Side-chain swaps in a minibinder against a DUF2267 protein

The target was a DUF2267 domain-containing protein from Actinomycetota.

Target sequence: MRYQELLDEVRRAGVPEPVEVTVSAVLTALGEELPSGTAGYLAPNLPTEVGSRVRRRRPSDDEGAHMDRSRFLYRVAQRGGCEPDEAGERVRTVLTAVAHGVPDAVMVDVAVAVPEDLLDLIPAPPGRI

Starting binder sequence: SRGKRTIERMLADQDRTLAATGDITLFWAMTIDLFRYIKREGLDQYAKAAFDGVVAILEKARQ

Predicted structure:
């Protein structure tokens, strides 16, 4: 998918400027939750400008220092410059735009790899659902 | 073969439940349960087919 198409979809969904900050915040936080194999599968399907953010390694990435939902959303809010209670919608908005641009198999791989308490943030398939 | 039939039933249940409810969060939870079953029962030879089945349900729901 192209970077400007991703940004435009997020912008059309009502995310405040600079939308680049919100996109980066969500994808960096998601990459920290994903196993490196899943991040490596997701990243090539993203625009080059953001793919490195998903592959960003935490010091404990392979050791499975699991975040709960509240800490995940706090990190999104801090990086994105929004309130914690806005972060969930920011995550769903960005991931919806990503889901439009990647094969469904990629989204299945992401959904089975994230901590279970984040599942409500993983979007429906694009289209009639 | 009993494990394969159980996987097929679980996929059919996911398909019907998504069609009836549209509940994507429940669909993801059922997907996780499917792969937990596969791992627990040592059914890894069916893991790819199960994954492809999950994707096919999503692709059907998009249409």
């Amino acid at each position: 998918m192209r970077y400007q198409e991703l940004l435009d979809e997020v912008r059309r969904a009502g995310v405040p400027e600079p939308v680049e900050v919100t996109v980066s915040a969500v994808l960096t936080a998601l990459g920290e939750e994903l196993p490196s194999g899943t991040a490596g599968y997701l990243a090539p399907n993203l625009p080059t400008e953001v793919g490195s953010r998903v592959r960003r390694r935490r010091p404990s990435d392979d050791e499975g220092a699991h975040m709960d939902r509240s800490r995940f959303l706090y990190r999104v809010a801090q990086r994105g410059g929004c309130e914690p209670d806005e972060a969930g919608e920011r995550v769903r908005t960005v991931l919806t735009a990503v889901a439009h641009g990647v094969p469904d198999a990629v989204m299945v791989d992401v959904a089975v790899a994230v901590p279970e308490d984040l599942l409500d943030l993983i979007p429906a398939p694009p289209g009639r659902i | 073969s009993r494990g394969k039939r159980t996987i097929e039933r679980m996929l059919a249940d996911q398909d019907r439940t998504l069609a009836a409810t549209g509940d994507i969060t429940l669909f993801w939870a059922m997907t996780i349960d499917l792969f937990r079953y596969i791992k627990r029962e040592g059914l890894d030879q069916y893991a790819k087919a199960a994954f492809d089945g999950v994707v096919a349900i999503l692709e059907k729901a998009r249409q």

All structures and binding changes described here were computed predictions, not laboratory measurements.

The first candidate carried p.Ile24Phe in binder helix 2, where the isoleucine lay against target Ala124. It was predicted to underperform the starting design by a wide margin, so that design remained the incumbent. The variant could not be placed reliably on the target, perhaps because the ring was too bulky for this spot.

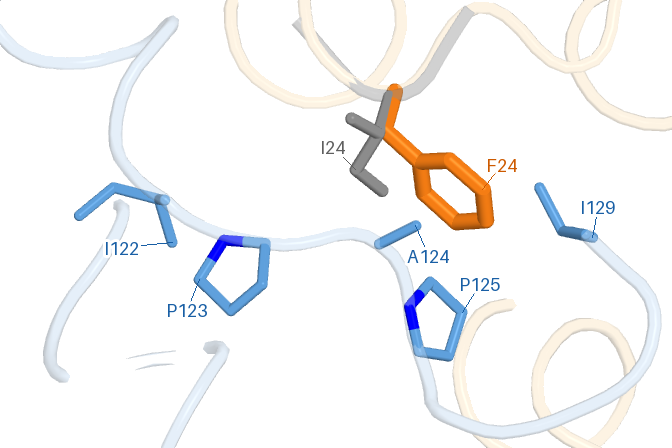
Close-up of p.Ile24Phe near target Ile122 to Pro125 and Ile129, with the old side chain gray, the new one orange and target residues blue. Dashes in these pictures mark polar contacts in a single prediction; only those that persist from model to model count as bonds in the text.

Next came p.Ala29Pro, at a helix 2 alanine that only grazed target Leu119. This variant was dropped, with far worse predicted binding. No convincing complex emerged. Proline lacks the amide hydrogen a helix needs, so it probably distorted helix 2 right beside binder Trp28, a major contact residue.

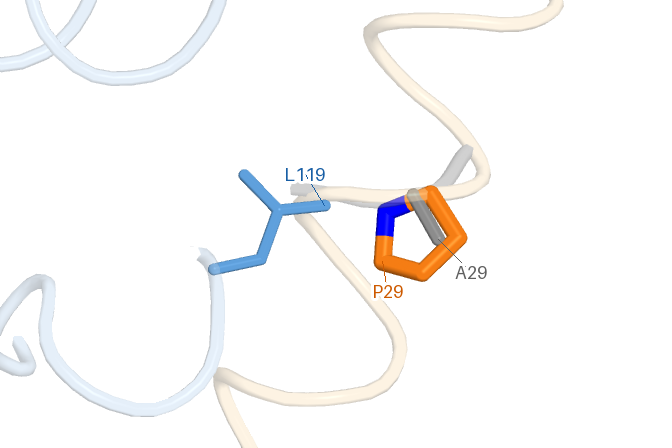
The p.Ala29Pro swap beside target Leu119.

The swap p.Ile32Phe replaced a helix 2 isoleucine that rested on target Leu119. Against the incumbent, it lost heavily on predicted affinity. Its position on the target was uncertain, but a rigid aromatic ring may have crowded a space suited to an aliphatic side chain.

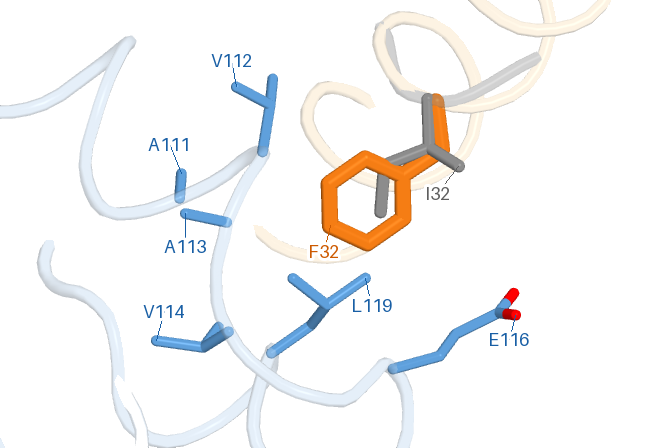
The p.Ile32Phe swap with target Ala111, Val112, Glu116 and Leu119.

A double candidate combined p.Leu18His, at a helix 1 residue that brushed target Ile129, with p.Ile24Leu, at the contact with target Ala124. Computationally, it bound very unfavorably compared with the incumbent. There was no dependable model of the complex, and either the polar histidine or the reshaped side chain at binder position 24 could have been responsible.

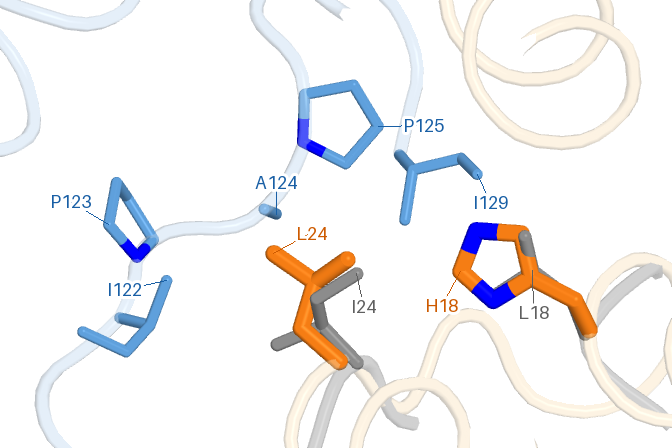
The p.Leu18His and p.Ile24Leu swaps with target Ile122 to Pro125 and Ile129.

In helix 3, p.Phe51His was paired with p.Leu58Phe. The original phenylalanine covered target Ala105, Val108 and Asp109, and the leucine met target Pro125. The pair was predicted to weaken binding. The binder docked differently, with its His51 hydrogen bonding to the backbone of target Val112 and touching Glu116 and Leu119, while its Phe58 lay on target Val108 and Val112. The original helix 3 packing had apparently been disrupted, though the swaps' separate roles were unclear.

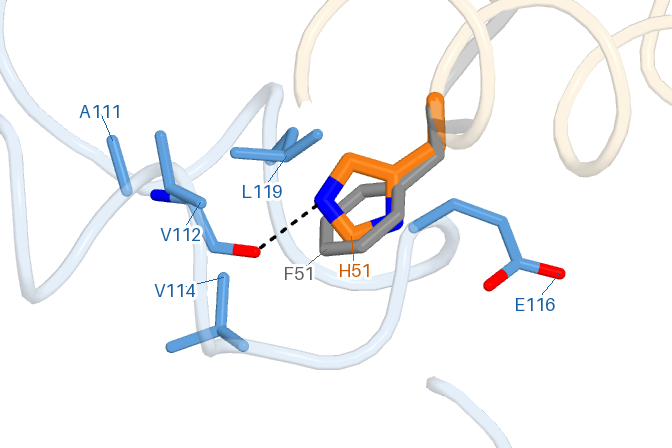
The p.Phe51His swap with target Val112, Glu116 and Leu119, the old binder superimposed on the new pose.

The swap p.Arg62Leu removed a helix 3 arginine that formed a salt bridge with target Asp104, lay along Pro125 and Pro126, and hydrogen bonded to the Pro126 backbone. This binder fell far short of the incumbent in predicted binding. It had no clear docking position, plausibly because leucine offers neither arginine's reach nor its polar groups.

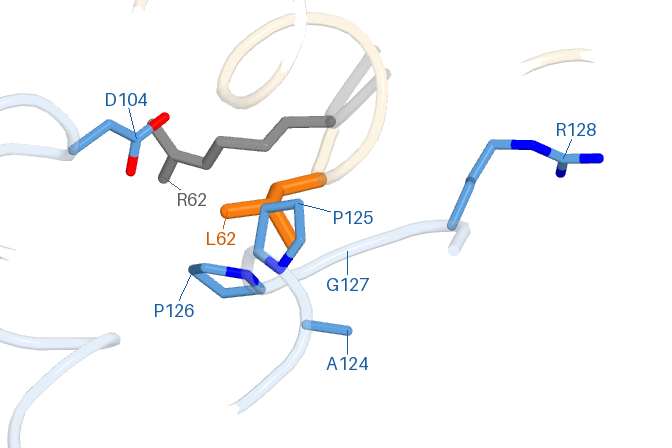
The p.Arg62Leu swap with target Asp104 and Ala124 to Arg128.

With p.Glu59Met, the change fell on a helix 3 glutamate that touched target Asp104, placing like charges close together. The variant was discarded, as its modelled binding was much worse. Relieving that repulsion might have seemed helpful, but no trustworthy complex resulted, and the contacts did not explain the loss.

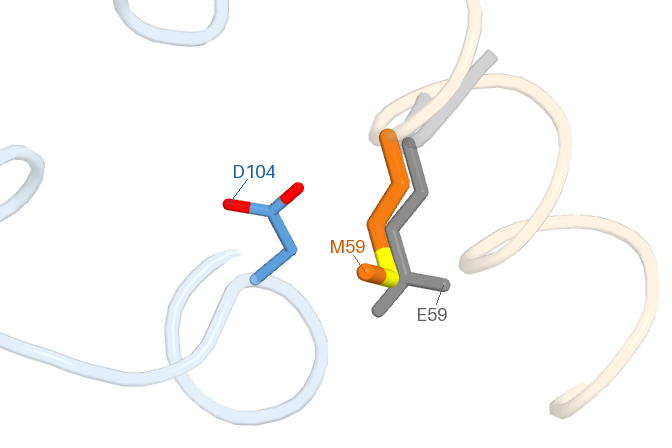
The p.Glu59Met swap beside target Asp104.

Then p.Leu58Phe was tried alone, at the helix 3 contact with target Pro125. It lost badly to the incumbent on computed affinity. The prediction did not settle on a binding mode, and the larger ring may have fitted poorly against the target's proline-rich loop.

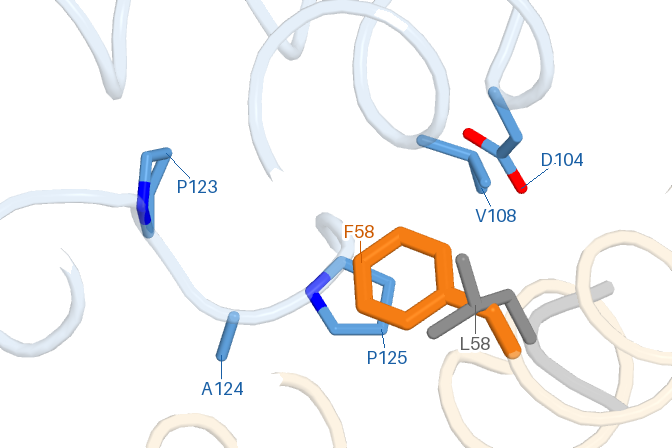
The p.Leu58Phe swap with target Asp104, Val108 and Pro123 to Pro125.

Another candidate joined p.Phe51Tyr to p.Leu58Phe, altering both the ring over target Ala105, Val108 and Asp109 and the leucine at target Pro125. In the calculation it bound far less favorably than the incumbent and could not be positioned with confidence. Since p.Leu58Phe had been very damaging alone, this said little about the tyrosine.

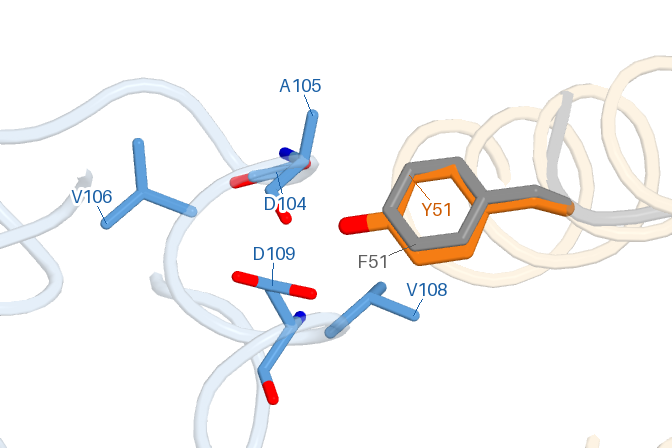
The p.Phe51Tyr swap with target Asp104, Ala105, Val108 and Asp109.

The swap p.Leu58Ile kept the size of the side chain touching target Pro125 but moved its branch point. It was predicted to weaken binding severely, leaving no reliable complex. Together with the phenylalanine result, this suggested that leucine's particular shape mattered more than hydrophobicity alone.

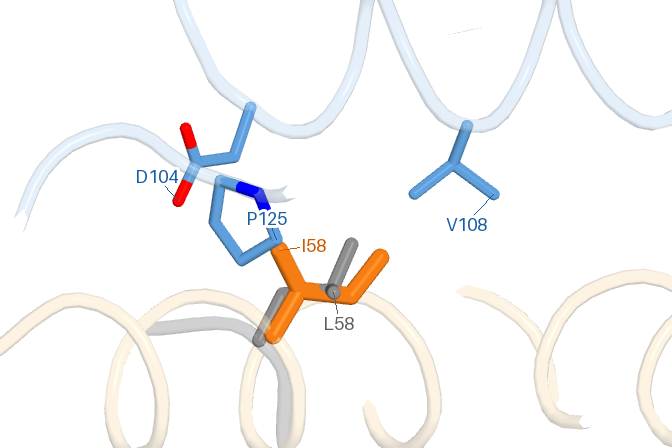
The p.Leu58Ile swap with target Asp104, Val108 and Pro125.

Back in helix 2, p.Ile32Val trimmed a carbon from the side chain resting on target Leu119. This binder was predicted to underperform the incumbent greatly, and its placement was doubtful. Valine may have been too short where phenylalanine had been too large.

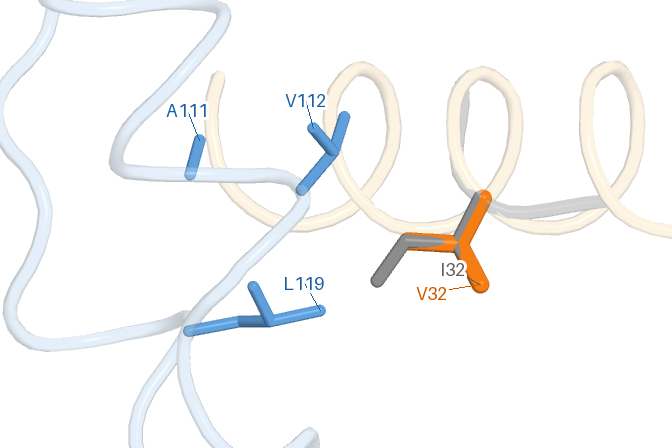
The p.Ile32Val swap with target Ala111, Val112 and Leu119.

Near the end of helix 3, p.Ala61Gly removed a methyl group that touched target Ile129. This variant was a keeper, with better predicted binding, and became the incumbent. Binder Gly61 made no persistent target contact, but binder Trp28 gained one with target Pro125. A more flexible helix end may have let the target's loop settle against the tryptophan.

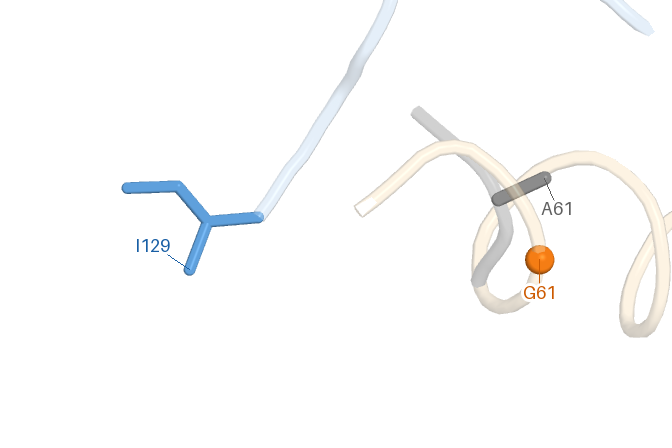
The p.Ala61Gly swap beside target Ile129.

On that background came p.Ile32Leu with p.Lys48Arg. The isoleucine by then touched target Val112 and Leu119, while the helix 3 lysine had no lasting target partner. The pair beat the incumbent on predicted affinity, and both swaps were carried forward. The binder shifted, with its Leu32 on target Leu119, its Trp28 gaining target Pro123 and Ala124, and its Phe35 gaining target Val108. Binder Ile24 left target Ala124, and binder Thr25 left target Leu119 and Asp120. Better seating of the aromatic rings probably outweighed those losses, although neither swap could be credited alone.

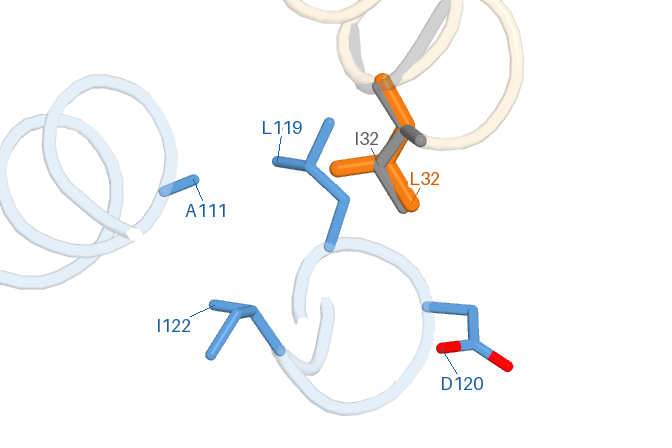
The p.Ile32Leu swap with target Ala111, Leu119, Asp120 and Ile122.

The swap p.Lys39Gln changed a helix 2 lysine that hydrogen bonded to the backbone of target Val112 and Val114 and lay against Glu116 and Leu119. Computationally, the variant bound unfavorably compared with the incumbent. The glutamine held no stable contact, and the binder slid. Its Ile24, Thr25 and Trp28 recovered some earlier contacts, but Trp28 lost target Pro123 and Ala124, and binder Leu32 lost target Leu119. Lysine's long, positive side chain had likely anchored the binder at backbone carbonyls near the end of a target helix.

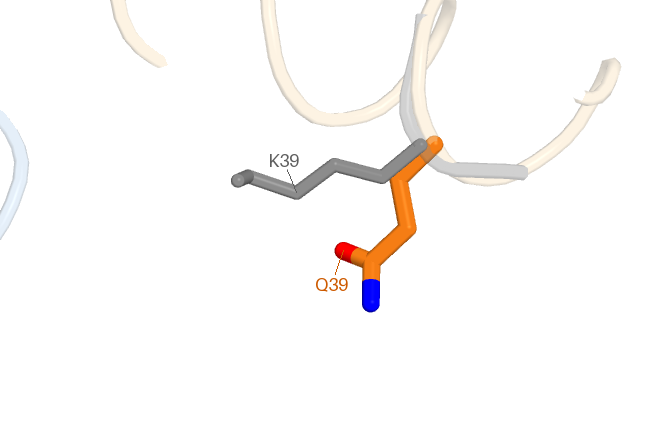
The p.Lys39Gln swap, with no target residue near enough to be drawn.

At the same lysine, p.Lys39Asp put a short acid in place of the donor to the target's Val112 and Val114 backbone. It was predicted to weaken binding sharply, and no credible arrangement was found. Aspartate cannot donate those hydrogen bonds and was probably also repelled by target Glu116.

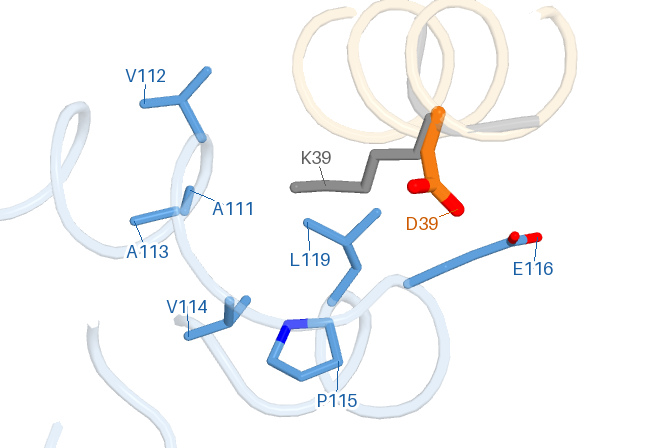
The p.Lys39Asp swap with target Ala111 to Glu116 and Leu119.

The next candidate combined p.Ile24Val, at a residue by then only skimming target Pro125, with p.Gln63Glu, at the binder's C terminus, which lightly touched target Arg128. It trailed the incumbent by a long way in predicted binding. In a shifted complex, binder Val24 met target Ala124 and binder Glu63 had no regular partner. Binder Trp28 traded target Pro123 and Ala124 for Leu119 and Ile122, and binder Phe35 lost target Val108. Unseating these rings may have been the cost, but either swap could have caused it.

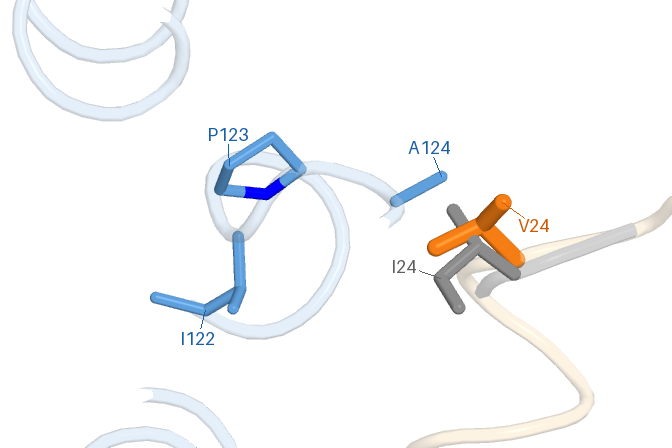
The p.Ile24Val swap with target Ile122, Pro123 and Ala124.

The swap p.Arg40Glu reversed the charge of a helix 2 residue that formed a salt bridge with target Glu116. The variant was dropped for weaker predicted binding. The glutamate did not engage the target, and although binder Ile24 and Thr25 regained their early contacts, the binder's Trp28 again lost target Pro123 and Ala124, and its Phe35 lost target Val108. The salt bridge had presumably helped hold helix 2 in register.

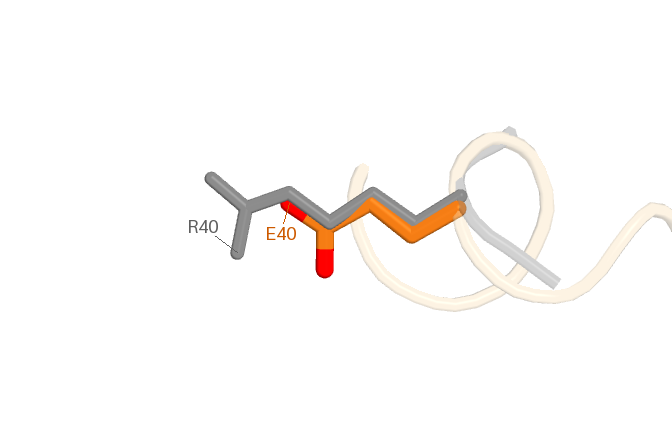
The p.Arg40Glu swap, with no target residue within drawing distance.

Then p.Phe51Tyr was tried alone, adding a hydroxyl to the helix 3 ring over target Ala105, Val108 and Asp109. Against the incumbent, it won on predicted affinity and was kept. The tyrosine preserved those contacts, reached target Val112 and hydrogen bonded to the backbone of target Ala105. Binder Ile24 picked up target Gly127, while binder Arg62 lost its salt bridge to target Asp104. The gain likely came from adding a hydrogen bond without sacrificing aromatic packing. The swap's earlier appearance, on a different background and alongside p.Leu58Phe, had given no sign of this benefit.

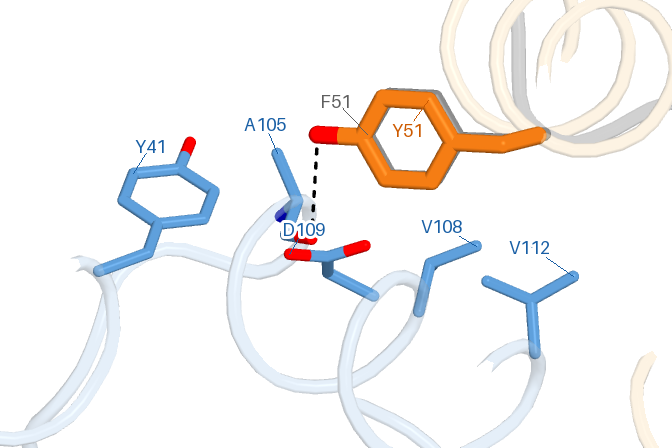
The p.Phe51Tyr swap with target Tyr41, Ala105, Val108, Asp109 and Val112.

That candidate was the best overall, carrying p.Ile32Leu, p.Lys48Arg, p.Phe51Tyr and p.Ala61Gly. It was predicted to bind far better than the starting design, with a confidently modelled interface.

Final binder sequence: SRGKRTIERMLADQDRTLAATGDITLFWAMTLDLFRYIKREGLDQYARAAYDGVVAILEKGRQ

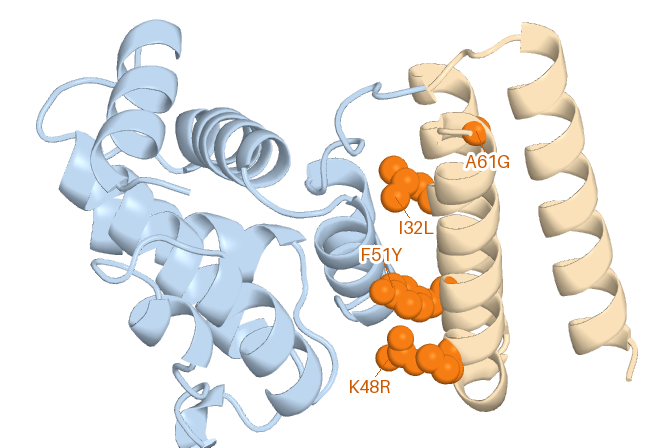
The whole final complex, with the target pale blue, the binder pale orange and side chains that differ from the start as orange spheres.

The predictions favored a binder that covered the target's hydrophobic patch of Val108, Ala111, Val112 and Leu119 and the adjoining loop from Ile122 to Pro125. On the binder, the aromatic Trp28 and Phe35 carried much of this packing, supported by a medium-sized aliphatic residue at 32 and by Val54 and Val55. Position 51 did best with tyrosine, which, like Trp28, both packed and hydrogen bonded to the target's backbone. Around this core, the models favored positive side chains, with binder Lys39 at the backbone of target Val112 and Val114, binder Arg40 at target Glu116, and binder Arg48, never tested alone, bridging to target Asp109.

Elsewhere on the binder, the predictions preferred glycine to alanine at 61 and favored keeping Ile24. They also favored retaining Leu58, Glu59 and Arg62, although these were tested only on the starting design and were not among the main final contacts. The changes they argued against were proline within helix 2, phenylalanine at 24, 32 or 58, a shorter side chain at 32, loss of the positive charge at 39, and acids at 39 or 40 facing target Glu116.